Side-chain replacements in a minibinder for a bacterial response regulator

The target was a bacterial two-component system response regulator, possibly a single domain of it, and the binder was a helical protein of 66 residues. All structures and binding effects were computed rather than measured, and they may be mistaken.

Target sequence: MFRLSRAAEYKDEDTGMHIRRIGRYAAQIAETMGLPAEQIESFLYAAPMHDIGKIGIPDHILLKPGTLTPQEWEIMKQHTIIGANILEGAASEIIKQGAVIALNHHEKWDGSGYPNGLKGENIPLAGRITAIVDVFDALTSKRPYRLQSFSVPEALKMIEENVGKQFDPEIYRALQGSLKNILAIKEHH

Starting design: SISKEAEEIAKEIAKEAKDGDFYELVVKFFKAVRKFRKNSKNKDDDDIIKITREVLEFLIKLFLKS

The predicted pose of the binder on its target:
Amino acid sequence: MFRLSRAAEYKDEDTGMHIRRIGRYAAQIAETMGLPAEQIESFLYAAPMHDIGKIGIPDHILLKPGTLTPQEWEIMKQHTIIGANILEGAASEIIKQGAVIALNHHEKWDGSGYPNGLKGENIPLAGRITAIVDVFDALTSKRPYRLQSFSVPEALKMIEENVGKQFDPEIYRALQGSLKNILAIKEHH
Amino acid sequence: SISKEAEEIAKEIAKEAKDGDFYELVVKFFKAVRKFRKNSKNKDDDDIIKITREVLEFLIKLFLKS
Repeated sequence: MFRLSRAAEYKDEDTGMHIRRIGRYAAQIAETMGLPAEQIESFLYAAPMHDIGKIGIPDHILLKPGTLTPQEWEIMKQHTIIGANILEGAASEIIKQGAVIALNHHEKWDGSGYPNGLKGENIPLAGRITAIVDVFDALTSKRPYRLQSFSVPEALKMIEENVGKQFDPEIYRALQGSLKNILAIKEHH
Repeated sequence: SISKEAEEIAKEIAKEAKDGDFYELVVKFFKAVRKFRKNSKNKDDDDIIKITREVLEFLIKLFLKS
């Protein structure tokens, strides 16, 4: 799978377009799955906060070009826990959902993710939804330092190859069922 | 105090993002807190986390009231 440099991802976040798409993609998938209206709306604001814990990652790791060492990678993984710590103490339900998302958006359906190695439905639904839309956006979005983005069909094929491993099959079906609306969001952001 | 620092940071962010939407507010928030952490020599990681949380709560209250 194509890997983006961390510096490119960081600078793309400065425009706000990534987080706008992520919030709207996540809400659309939640709507397609029939979740309650309040939960659908909470994704618009909570999913954009999934990487807030990166404020706790040293710049020499966060912005390092190329591959991280195993030790640097263990530090980078902490953004999930740091993000959850920042958000868990809050009274707002939007922020509480954000804490769930921050902690869990790198868990993988097969249990090979982080920080806790949760598997299957033990991963909170909000984390499973955010995981797939984050990857979809990373594959399909134009980035300042990227050589090329993948077409939507290419991105869906790459995601499909990881269904049952990285991604929840039910969430992938919801993404497919949301595709017309997802494309409309992508075109306007 | 940490609460006073957080309020001052939040007010500055809100001023800089007053014409933007929620997502511009979040972007300004990330930038401001990261800058604060880099410039703060008197704060440990727990204090930075507490300030970050309080800034965010203040901004969310402002956003929800507008």

The starting design laid its second and third helices against the target. On the second, Tyr23 rested against target Ile19, Arg20 and Pro48 and hydrogen-bonded to the backbone of target Leu44. Nearby, binder Asp21 and Glu24 formed salt bridges with target Arg20. The third helix covered a largely nonpolar surface that included target Met49, Ile86 and Ile95. Each variant was made from the best design so far, the incumbent, and every replacement was in the binder.

1. Tyr23 to Trp, Lys31 to Glu and Arg53 to His together computed as strongly negative for binding against the starting design. No reliable binding arrangement emerged, so there were no new contacts to interpret. The original residues had touched the target around its Ile19, Asp14 and Ile86 respectively, and disturbing all these sites at once may have been too much.

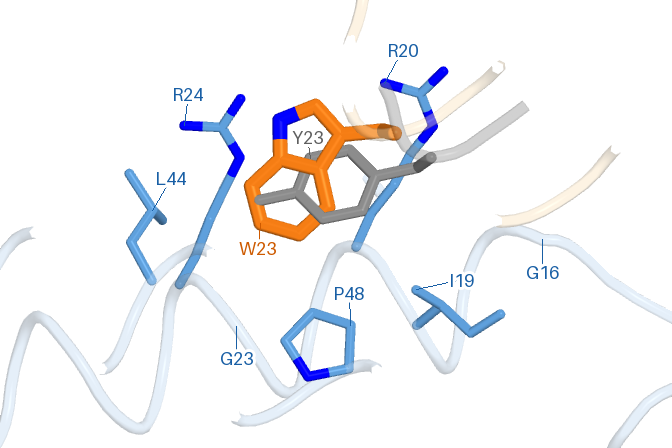
Tyr23 to Trp, with the old side chain gray, the new one orange and target residues, including Ile19, Arg20 and Pro48, blue. These views use one predicted model apiece and draw its polar contacts as dashes; only those that persist from model to model count as bonds in the text.

2. The binder bearing Glu24 to Tyr, Glu57 to Tyr and Phe63 to Ile was predicted to stick about as well as the incumbent, which stayed. Position 24 traded its salt bridge to target Arg20 for contact with target Asp12, while positions 57 and 63 disengaged. A new salt bridge from binder Lys28 to that aspartate may have offset the losses.

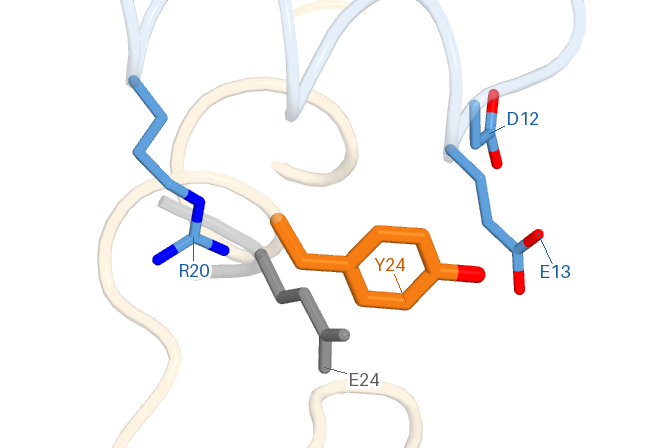
Glu24 to Tyr, with target Asp12, Glu13 and Arg20.

3. The Asp21 to Gln variant engaged the target less strongly than the incumbent did in the prediction. The aspartate had paired with target Arg20, whereas neutral glutamine only grazed it. Since this replacement came alone, it suggested that a negative charge at this loop position was useful.

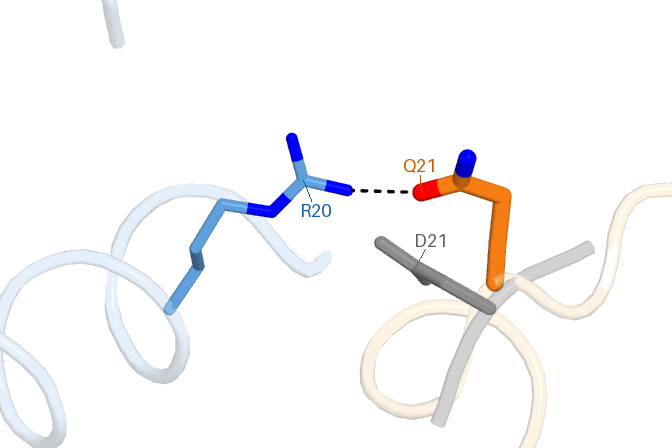
Asp21 to Gln, with target Arg20.

4. Combining Tyr23 to Glu, Arg53 to His and Leu56 to Ser was predicted to be a large setback. The binder could not be placed with confidence. Plausibly, glutamate and serine were too polar for the surfaces that their predecessors had covered, including target Ile19, Met49 and Ile95.

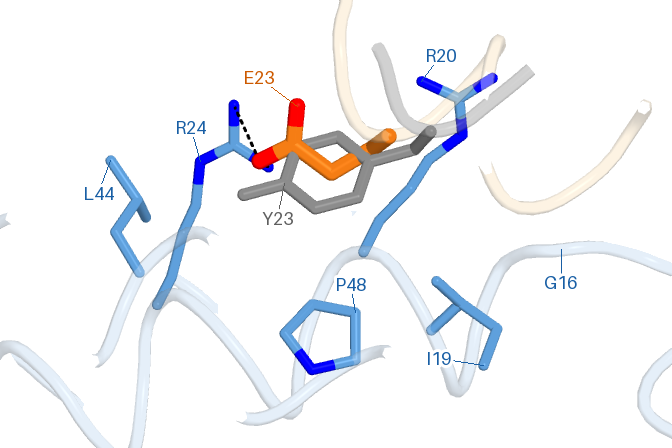
Tyr23 to Glu, with target Ile19, Arg20, Leu44 and Pro48.

5. Tyr23 to Leu, Arg34 to Pro and Arg53 to His computed as negative for binding relative to the incumbent. Leucine left the tyrosine's site for target Tyr45, and binder Asp21 lost its salt bridge. Proline gave up the hydrogen bond to target Tyr10 and may also have strained the second helix. Histidine still held target Ile86.

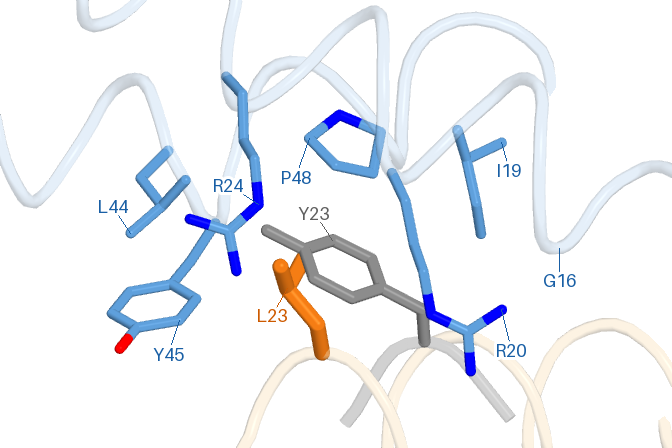
Tyr23 to Leu, with target Ile19, Arg20, Tyr45 and Pro48.

6. With Phe22 to Met, Arg37 to Phe and Leu56 to Phe, the binder was expected to stick less well than the incumbent. The ring at 56 additionally reached target Leu87, but position 22 lost touch with target Met49. Phenylalanine at 37, having no side-chain donor, could not keep arginine's hydrogen bonds to the backbone of target Ile55 and Gly56.

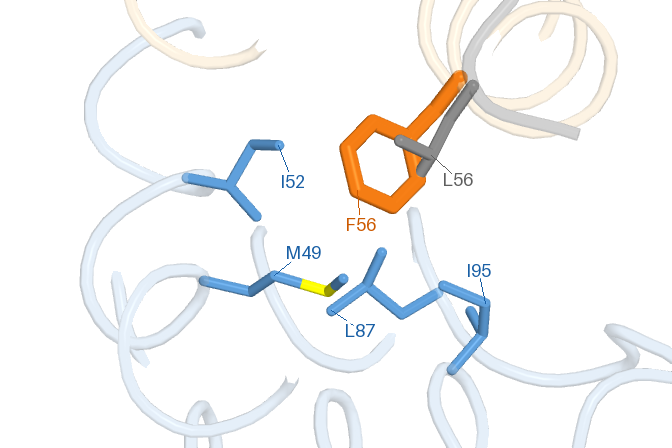
Leu56 to Phe, with target Met49, Ile52, Leu87 and Ile95.

7. The variant with Asp21 to Gln, Thr52 to Phe and Ile60 to Tyr engaged the target less strongly than the incumbent, as modelled. The tyrosine hydrogen-bonded to the backbone of target Tyr45, but position 52 no longer met target Ile55 and Ile86. The salt bridge from position 21 also went, through a replacement already unfavorable on its own.

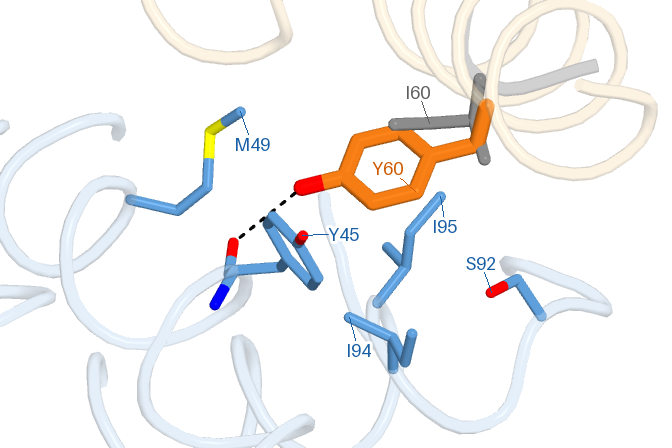
Ile60 to Tyr, with target Tyr45, Met49, Ile94 and Ile95.

8. Tyr23 to Val with Arg37 to Asp was, by prediction, a setback. Valine stayed against target Ile19 and Arg20 but fell short of its Leu44 and Pro48. Aspartate made no lasting contact, probably because a short carboxylate could not donate hydrogen bonds to the backbone that arginine had held.

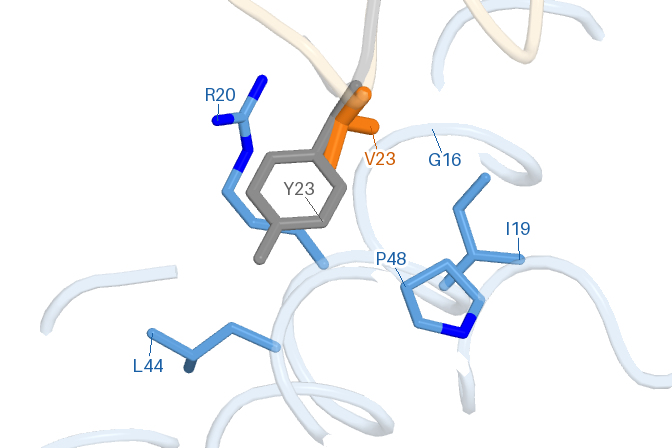
Tyr23 to Val, with target Gly16, Ile19, Arg20 and Pro48.

9. Tyr23 to Gln, Val26 to Ile and Leu56 to Arg computed as negative for binding, leaving the starting design as incumbent. Glutamine kept the backbone bond to target Leu44, isoleucine met target Tyr45, Pro48 and Met49, and arginine bonded to the target backbone from Ile86 to Glu88. These contacts did not readily explain the decline, although losing leucine's packing against target Met49 and Ile95 may have contributed.

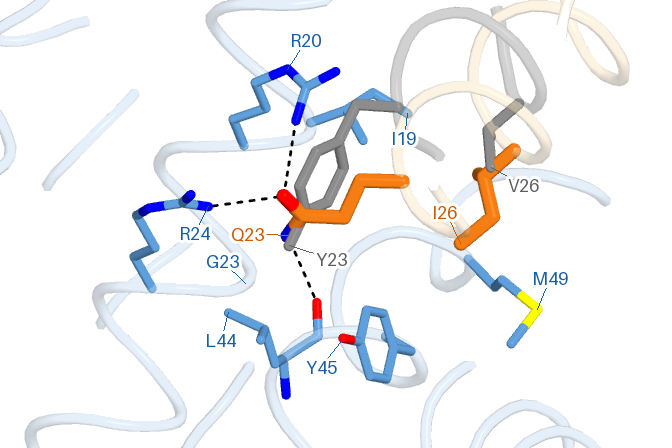
Tyr23 to Gln and Val26 to Ile, with target Ile19, Arg20, Leu44, Tyr45 and Met49.

10. The binder bearing Glu16 to Asp, Phe22 to Tyr and Asp45 to Phe was predicted to stick better than the incumbent, and it took over. Tyrosine kept the contact with target Tyr45 and added a hydrogen bond to its backbone. Binder position 45, previously unengaged, now laid a ring against target Gly56 and Pro58. Either gain could have mattered, while position 16 remained off the interface.

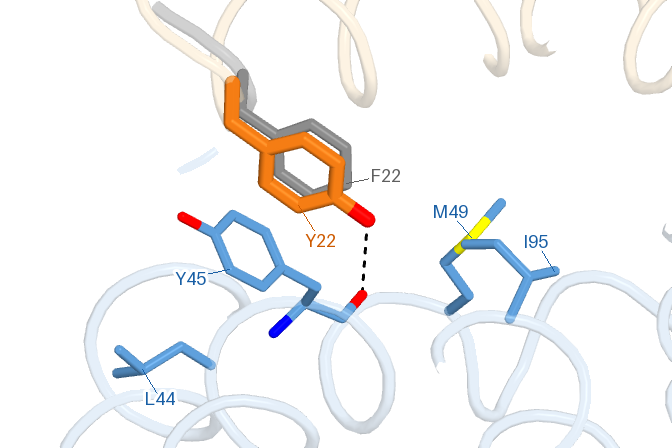
Phe22 to Tyr, with target Leu44, Tyr45, Met49 and Ile95.

11. The Val26 to Ile variant was modelled as engaging the target more strongly than the incumbent did, and it was carried forward. Both side chains rested on target Ile19, so the extra carbon probably filled that space more closely. Contacts elsewhere also adjusted, with binder Lys38 regaining a salt bridge to target Asp59. Any benefit of this replacement had been hidden by its companions in variant 9.

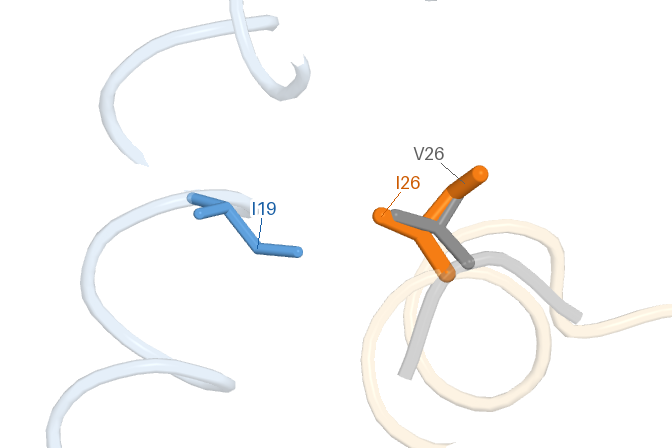
Val26 to Ile, with target Ile19.

12. Tyr23 to Phe with Phe30 to Tyr was a predicted improvement, and both were kept. Position 23 surrendered its hydrogen bond but now nestled against target Arg24 and Leu44 as well as Ile19, Arg20 and Pro48. Position 30, which had touched only target Ile52, also reached target Ile19 and Asp51 and bonded to the target backbone at Pro48, Met49 and Ile52. A hydroxyl may have been more useful at 30 than at 23, though neither replacement was tested alone.

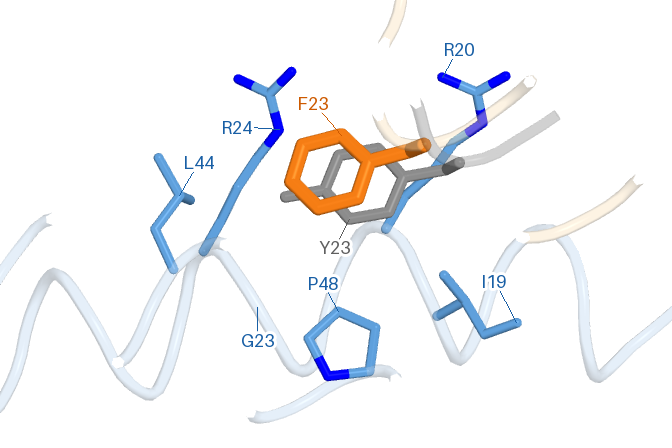
Tyr23 to Phe, with target Ile19, Arg20, Arg24, Leu44 and Pro48.

13. Phe23 to Ile, Lys38 to Arg and Phe45 to Tyr computed as roughly flat for binding, and the incumbent stayed. The binder shifted: isoleucine met target Arg20, Leu44 and Tyr45, position 38 switched its salt bridge from target Asp59 to Asp14, and the new tyrosine bonded to the backbone of target Asp59. Binder Glu24 took over from Asp21 in pairing with target Arg20. Gains and losses apparently balanced.

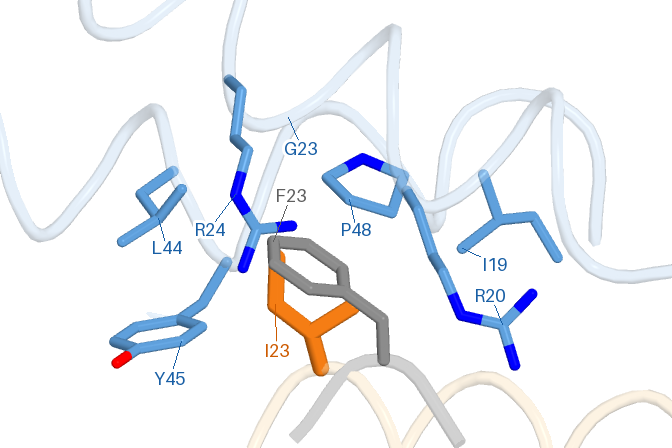
Phe23 to Ile, with target Ile19, Arg20, Leu44 and Tyr45.

14. With Asp21 to Ile, Phe23 to Arg and Glu57 to Gly, the binder was expected to stick far worse than the incumbent. It moved on the target, position 21 lost its salt bridge, and the new arginine lay near target Arg24, where repulsion was likely. Glycine abandoned glutamate's packing and its hydrogen bonds to the backbone of target Ala91 and Ser92.

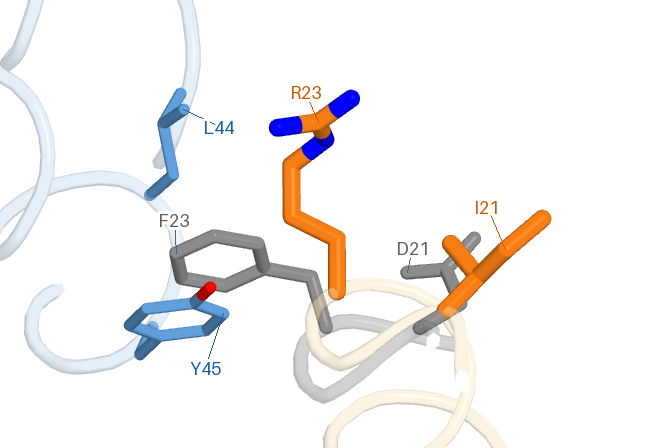
Phe23 to Arg and Asp21 to Ile, with the old binder laid onto the new pose beside target Leu44 and Tyr45.

15. The variant with Asp19 to Gly, Arg37 to His and Ile49 to Met was predicted to engage the target more strongly than the incumbent did, and it was adopted. Histidine preserved the backbone bond to target Ile55, methionine stayed on target Ile86, and loop position 19 remained out of contact. Binder Arg53 moved its hydrogen bond from the backbone of target Asn85 to that of Glu88. These modest differences left the gain unexplained.

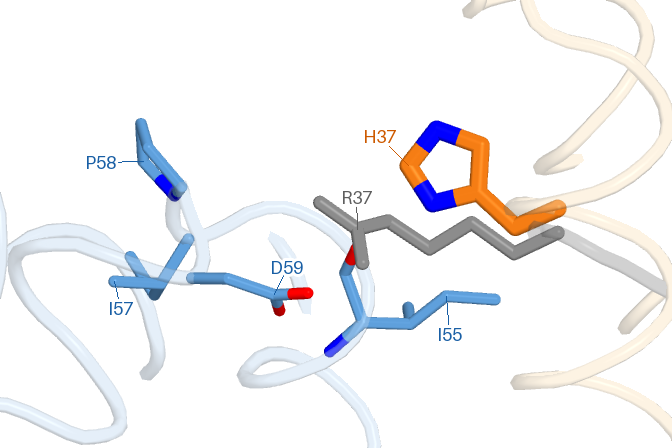
Arg37 to His, with target Ile55, Ile57, Pro58 and Asp59.

Variant 15 was the best overall, with a confidently modelled interface and predicted binding far better than the start. It carried Glu16 to Asp, Asp19 to Gly, Phe22 to Tyr, Tyr23 to Phe, Val26 to Ile, Phe30 to Tyr, Arg37 to His, Asp45 to Phe and Ile49 to Met.

Final design: SISKEAEEIAKEIAKDAKGGDYFELIVKFYKAVRKFHKNSKNKDFDDIMKITREVLEFLIKLFLKS

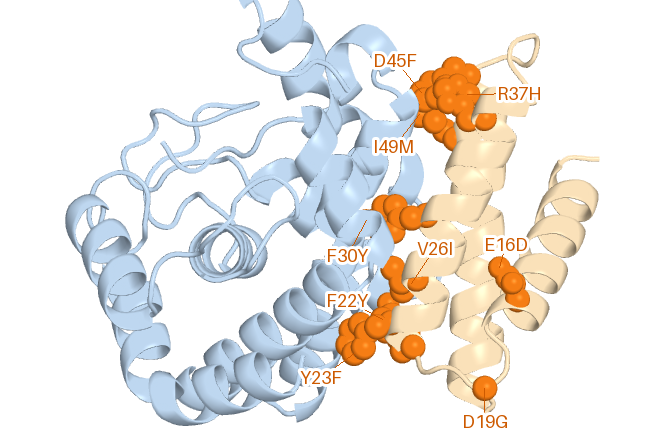
The final complex, with the target pale blue, the binder pale orange and side chains that differ from the start as orange spheres.

The predictions favored nonpolar packing supported by hydrogen bonds to the target's backbone. On the binder's second helix, this meant Phe23 and Ile26 against target Ile19, tyrosines at 22 and 30 for backbone bonding, and a donor such as histidine at 37 facing target Ile55. On the third, it meant an aromatic ring at 45, nonpolar side chains at 49, 56 and 60 over target Ile86, Met49 and Ile95, and binder Arg53 and Glu57 along the target loop from Glu88 to Ser92. An acidic residue at binder position 21 suited target Arg20. Only the preferences at 21 and 26 rested on single replacements.

The predictions disfavored neutralizing position 21. Less certainly, because the replacements came in groups, they also disfavored a charge at 23, a polar residue at 56, proline or glycine within the contacting helices, and a side chain at 37 that could not donate a hydrogen bond.